# A minibinder for the fimbrin calponin-homology domain

A loop tyrosine followed by two prolines marks this site on the calponin-homology domain of fimbrin, an actin-bundling protein from Dictyostelium discoideum.

Target sequence: TREEKTFRNWMNSLGVDPFVNNLYEGTYDGLILIQLFDKIYPGLVDHKKVNYPPYKAMGAEMKKIENCNYAIQLGKDCKYSLVGIDGKNVYDKNKTLTLSILWQLMRGHV

Starting 85-residue minibinder: SMEIVRETEELLRELRRIPPDDPRVKYLIYKVYARMKRLISMTRDPEELKREYEEIVELKGLREIVRRAERLARRLRRVLRRDAQ

Modelled complex:
């Protein structure tokens, strides 16, 4: 959609890694969202709490869900409206919840 | 692509400046890996570069990672300039 294209272009302009080609495939492991918080709110992210790849095959899912949970917590620390949302929702590529987080991040950047 | 090379080189310089136990070390290494992978995908003949990349990501020591990544970044700079002509 046009909205999804706008989010992809915005995220890539901020220099997130890896480059986002598909919004939900790019964000579901939590790393892009965490990087966005890091860019928008300098000093907020504690990089020791982030699980950076490469991951061992065993435990990779849990590491990604942990990243998603941290991204949700960062949103809560920034007073975002995230009631009833947890990292599993992001990991499962819930479109509505993912777009809600991105919208609030984009507003916080402006 | 030359901007991505410059950014990768800056990340590597930062890795040399900070203490090896800095909480950002893994983050910076991750960014270097992601950018090198992207640069390799932009080359006309990526196969040998990809093999070198794969050797680097299996390294365990920060000093070796930085040294090898700097070498690969210099090679990528040359290859991408040549490919652009």
């Amino acid at each position: 959609t046009r909205e999804e294209k706008t989010f992809r272009n915005w995220m890539n302009s901020l220099g997130v890694d890896p480059f986002v080609n598909n919004l939900y495939e790019g964000t579901y492991d939590g790393l892009i969202l965490i990087q966005l918080f890091d860019k928008i709110y300098p000093g907020l992210v504690d990089h020791k709490k982030v699980n950076y790849p490469p991951y061992k095959a065993m435990g990779a899912e849990m590491k990604k869900i942990e990243n998603c949970n941290y991204a949700i917590q960062l949103g809560k620390d920034c007073k975002y409206s995230l009631v009833g949302i947890d990292g599993k929702n992001v990991y499962d590529k819930n479109k509505t919840l993912t777009l809600s987080i991105l919208w609030q991040l984009m507003r916080g950047h402006v | 692509s030359m901007e991505i090379v410059r950014e990768t080189e800056e990340l590597l310089r930062e890795l040399r400046r900070i203490p090896p136990d800095d909480p950002r070390v893994k983050y910076l290494i991750y960014k270097v890996y992601a950018r090198m992978k992207r640069l390799i995908s932009m080359t006309r003949d990526p196969e040998e570069l990809k093999r070198e990349y794969e050797e680097i990501v299996e390294l365990k020591g920060l000093r070796e990672i930085v040294r090898r990544a700097e070498r690969l970044a210099r090679r990528l700079r040359r290859v991408l300039r040549r490919d652009a002509q």

That tyrosine is the target's Tyr52. The site also includes helical residues such as Leu31, Gln35, Lys39, His47 and Lys48, and a loop carrying Gly15, Asp17, Pro18 and Phe19. The binder meets them with its second helix and the preceding loop.

Every structure and verdict here comes from computation, with no affinity measured. Each round tries one swap on the template, meaning the best design so far.

## Along the binder's second helix

The binder's Arg38 rests against the target's Phe19. Could you tell me whether R38I improves affinity? No, predicted affinity drops. The variant has no reliable pose, but a short, branched isoleucine may fail to reach the ring that arginine lies against.

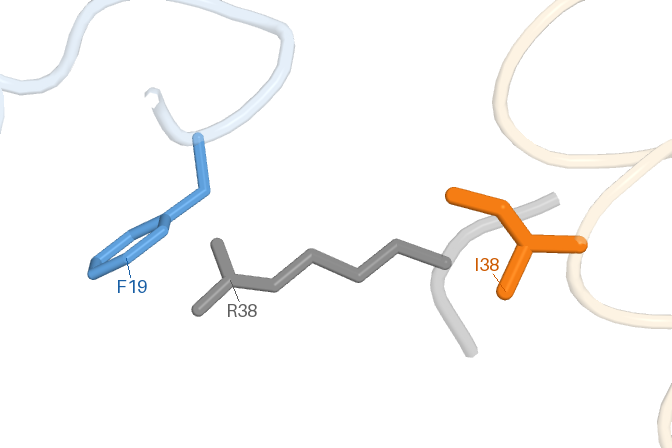
R38I beside the target's Phe19, with the old side chain gray, the new one orange and target residues blue. Throughout, dashed lines are the polar contacts of just the one model drawn; the discussion ignores those that don't recur across predictions.

Early in the helix, Arg24 leans on the target's His47. Is R24Y expected to enhance or reduce affinity? It is expected to reduce it sharply. No trustworthy binding mode emerges; perhaps a rigid ring cannot adapt to the histidine as arginine's flexible chain does.

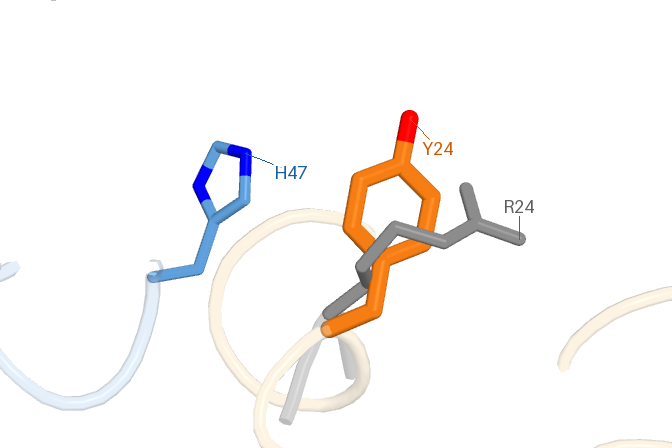
R24Y beside the target's His47.

The binder's Tyr30 touches the target's Asp17, Leu31, Tyr52 and Pro53 and hydrogen-bonds to the Asp17 backbone. Does Y30A damage the interface? Yes, predicted binding suffers badly. The binder's placement becomes uncertain, probably because a methyl group leaves most of the ring's space empty.

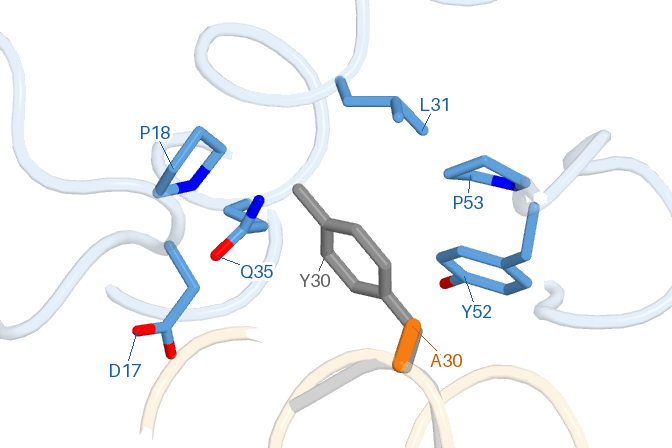
Y30A laid onto the earlier pose, among the target's Asp17, Leu31, Tyr52 and Pro53.

The binder's Arg35 packs against the target's Asp17, forms a salt bridge with it and hydrogen-bonds to the Gly15 backbone. Is R35K beneficial, detrimental or neutral? Beneficial, by prediction, and it enters the template. Lysine keeps both Asp17 interactions but loses the Gly15 bond, while the binder's Ala34 gains contact with the target's Pro18. The smaller charged tip may let the helix settle better against this loop.

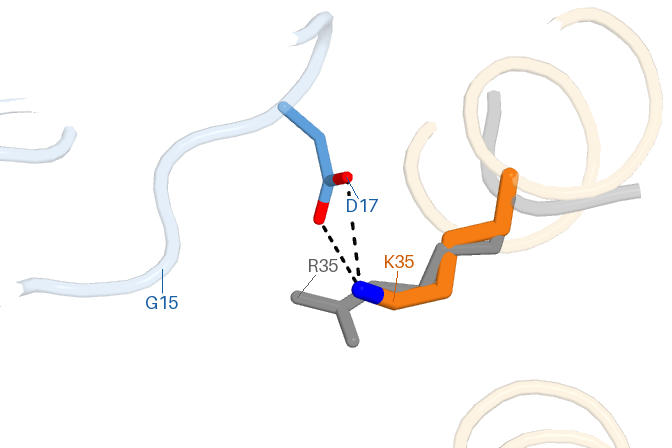
R35K with the target's Gly15 and Asp17.

## Near the target's Tyr52 and Lys48

In this template, Lys26 lies against the target's Tyr52. How should K26Y be classified: enhancing, reducing or neutral? Strongly affinity-reducing, as modelled. There is no dependable pose to inspect, though another ring may crowd a target tyrosine already contacted by the binder's Tyr27 and Tyr30.

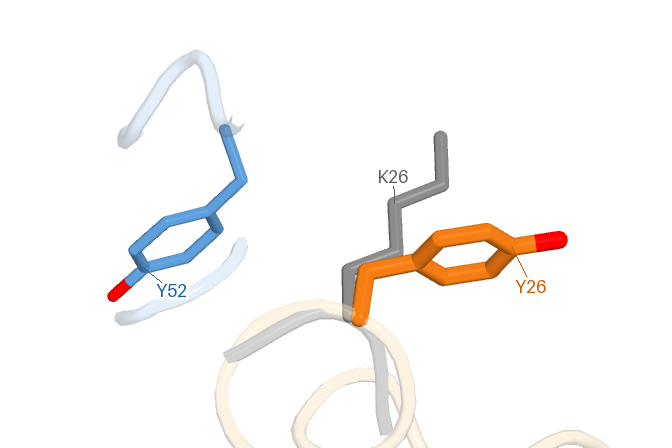
K26Y laid onto the earlier pose, beside the target's Tyr52.

Pro23, in the binder's loop, touches the target's Lys48. Might P23G improve affinity? Yes, computed affinity improves, and the swap joins R35K in the template. Glycine only grazes His47 and Lys48, and the binder's Ala34 loses its Pro18 contact. The contacts do not explain the gain; a more flexible loop is one possibility.

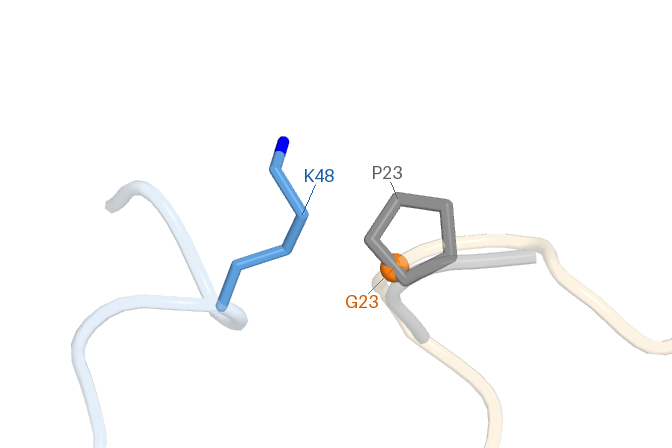
P23G beside the target's Lys48.

## The middle of the interface

The binder's Lys31 forms a salt bridge with the target's Asp17 and hydrogen-bonds to Gln35 and the Gly15 backbone, close to the like-charged Lys39. Which way is K31G expected to move affinity? Steeply down, with no convincing pose. Glycine removes the charged side chain and tends to loosen helices, and either could matter.

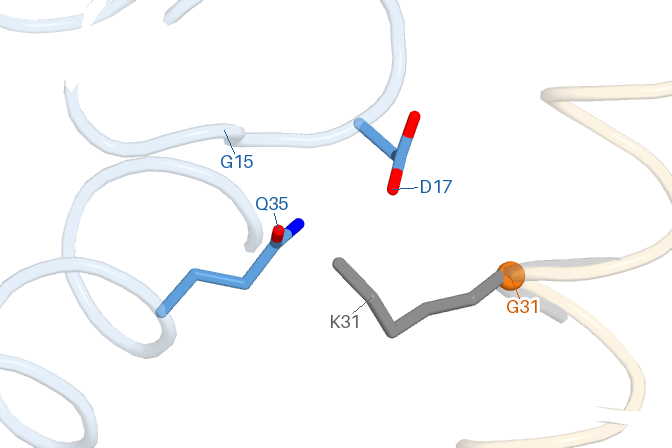
K31G laid onto the earlier pose, with the target's Gly15, Asp17 and Gln35.

Does K31M, which puts an uncharged chain of similar length in place of that same lysine, harm the interface? Yes, modelled binding suffers greatly. The pose is again unresolved, suggesting that length cannot replace a positive, hydrogen-bonding tip opposite Asp17.

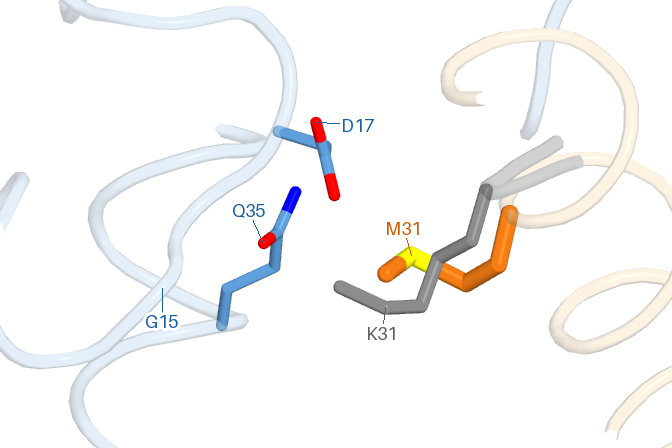
K31M with the target's Gly15, Asp17 and Gln35.

The binder's Tyr30 still spans the target's Asp17, Leu31, Tyr52 and Pro53. Which label suits Y30K? Highly detrimental, by prediction. The binder cannot be placed with confidence, plausibly because a slender, charged chain is a poor match for this largely nonpolar patch.

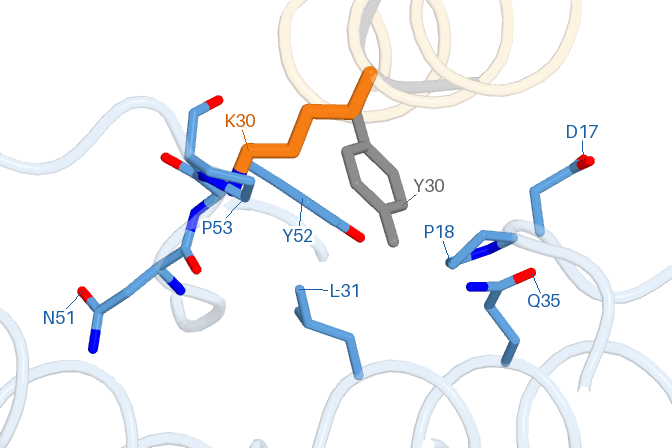
Y30K laid onto the earlier pose, near the target's Asp17, Leu31, Tyr52 and Pro53.

## The edges of the interface

Where does K26I fall, replacing the binder lysine that lies on the target's Tyr52? Among the swaps predicted to reduce affinity. Isoleucine touches both Tyr52 and His47, but the binder's Arg24 loses its own contact with His47. The new packing may come at its neighbour's expense.

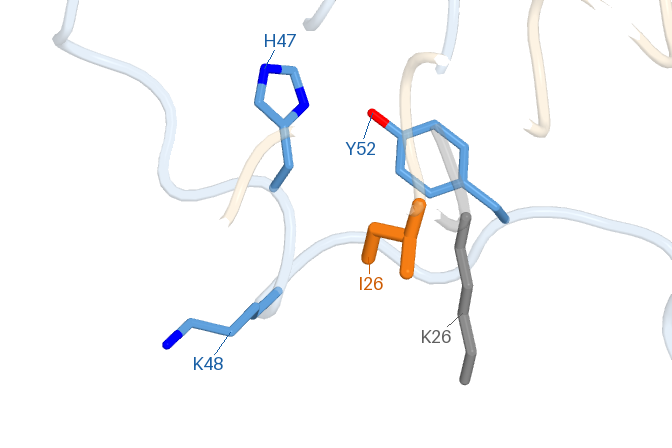
K26I with the target's His47, Lys48 and Tyr52.

Would you tell me whether R38V, at the binder's contact with the target's Phe19, improves affinity? No, computed affinity falls. Valine makes no lasting target contact, the binder's Tyr30 stops packing against Asp17, and its Lys31 loses the bond to Gln35. As with isoleucine, insufficient reach is a likely cause.

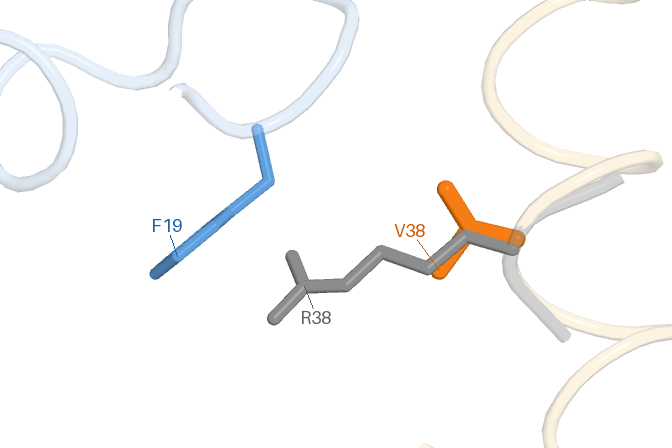
R38V beside the target's Phe19.

The template's Gly23 just brushes the target's His47 and Lys48. Is G23E expected to enhance or reduce affinity? It is expected to reduce it. Glutamate packs against Lys48, and the binder's Ala34 regains Pro18, but the new acid sits near the target's Asp46. Repulsion, or the loss of glycine's flexibility, may outweigh the added contacts.

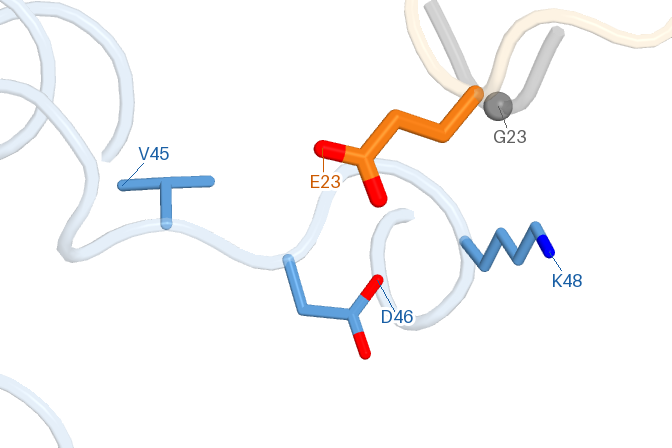
G23E with the target's Val45, Asp46 and Lys48.

Does K26W, at the binder lysine resting on the target's Tyr52, damage the interface? Yes, binding is predicted to suffer severely. No clear arrangement results. Taken with tyrosine and isoleucine, this suggests that the position suits a slim, flexible, charged chain better than hydrophobic bulk.

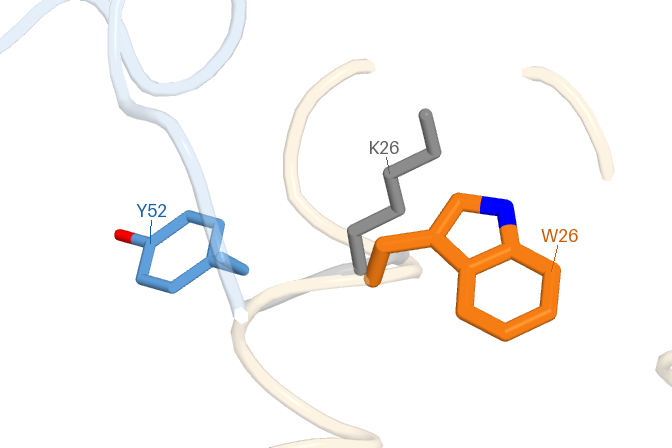
K26W laid onto the earlier pose, next to the target's Tyr52.

Met36, on the binder's second helix, makes no consistent contact with the target. Is M36L beneficial, detrimental or neutral? About neutral, as computed, so the template keeps methionine. Leucine does not engage the target either, which probably explains why this conservative exchange matters little.

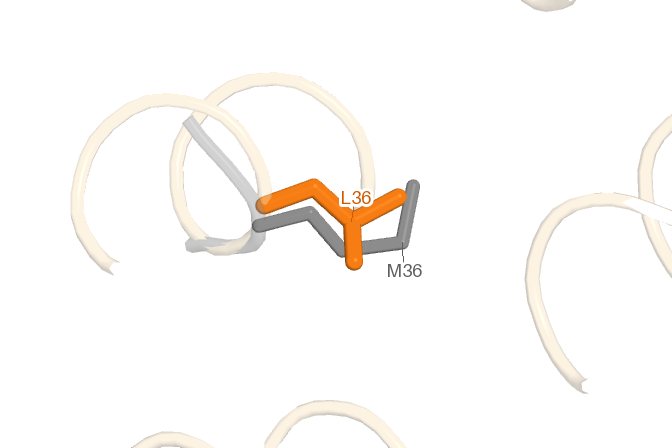
M36L, with no target residue close enough to be drawn.

## Opposite the target's Asp17

The binder's Lys31 still engages the target's Gly15, Asp17 and Gln35, with Lys39 nearby. How would you classify K31E? As strongly affinity-reducing in the prediction, which offers no credible pose. Glutamate could in principle pair with Lys39, but repulsion from Asp17 likely dominates.

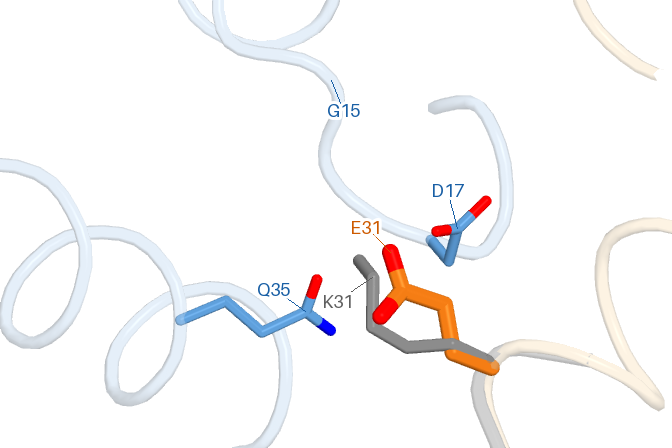
K31E laid onto the earlier pose, facing the target's Gly15, Asp17 and Gln35.

Is K31R, at that same partner of Asp17, expected to enhance or reduce affinity? It is expected to enhance it, and the template takes it on. Arginine keeps the salt bridge and the Gly15 bond and adds packing against Asp17, still near Lys39. The Gln35 bond goes, as do the binder Tyr30's bond and packing with Asp17. Arginine's broad, flat charged group may cover the aspartate well enough to compensate.

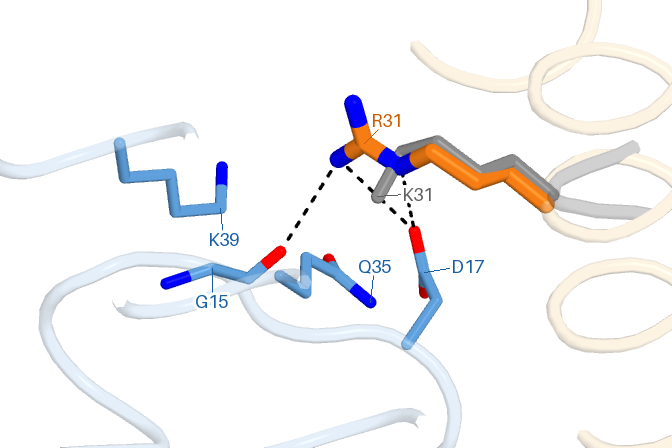
K31R with the target's Gly15, Asp17, Gln35 and Lys39.

The binder's Tyr30 now touches the target's Leu31, Tyr52 and Pro53. Does Y30Q damage the interface? Yes, predicted binding suffers heavily, and the pose becomes unreliable. Glutamine can hydrogen-bond but, like alanine and lysine, lacks the broad ring this patch appears to need.

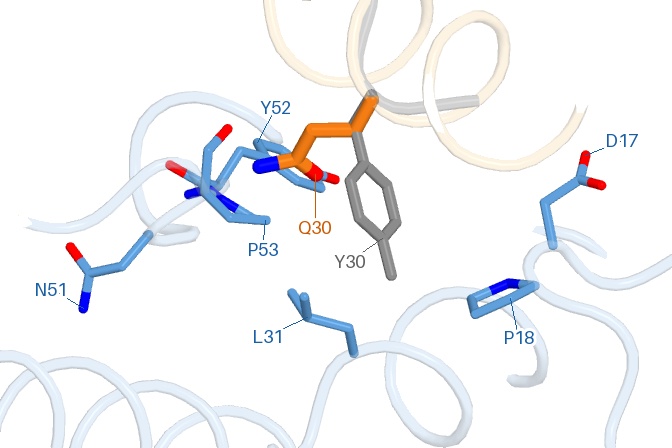
Y30Q laid onto the earlier pose, among the target's Asp17, Leu31, Tyr52 and Pro53.

## The whole interface

The best design carries P23G, K31R and R35K. It is predicted to bind far better than the start, with a confidently modelled interface.

Final sequence: SMEIVRETEELLRELRRIPPDDGRVKYLIYRVYAKMKRLISMTRDPEELKREYEEIVELKGLREIVRRAERLARRLRRVLRRDAQ

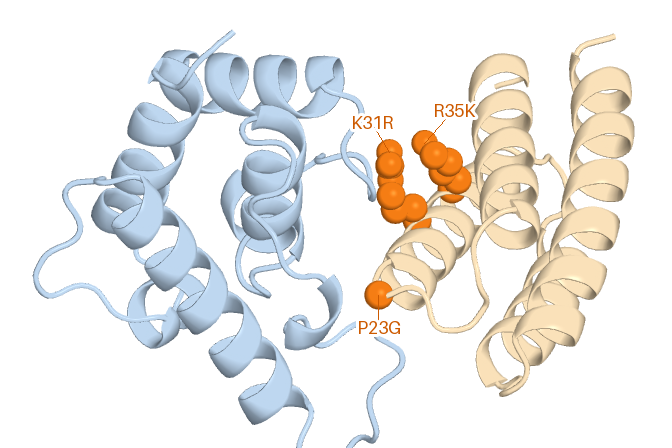
The final complex, with the target pale blue, the binder pale orange and side chains that differ from the start as orange spheres.

What does this target want from a binder? The predictions favor a helix with a tyrosine ring at position 30, set against the target's Leu31, Tyr52 and Pro53, and positive charges facing Asp17, preferably arginine at 31 and lysine at 35. At the edges they favor long, flexible, basic side chains: the binder's Arg24 on His47, Lys26 on Tyr52 and Arg38 on Phe19. Glycine fares best of the residues tried at loop position 23. The binder's Tyr27 and Ala34 also touch the target, but no round tests them.

The same predictions argue against losing the ring at 30 or the positive charge at 31, and against putting aromatic rings at 24 or 26. Smaller but clear penalties follow short, branched side chains at 26 or 38 and glutamate at 23, beside the target's Asp46.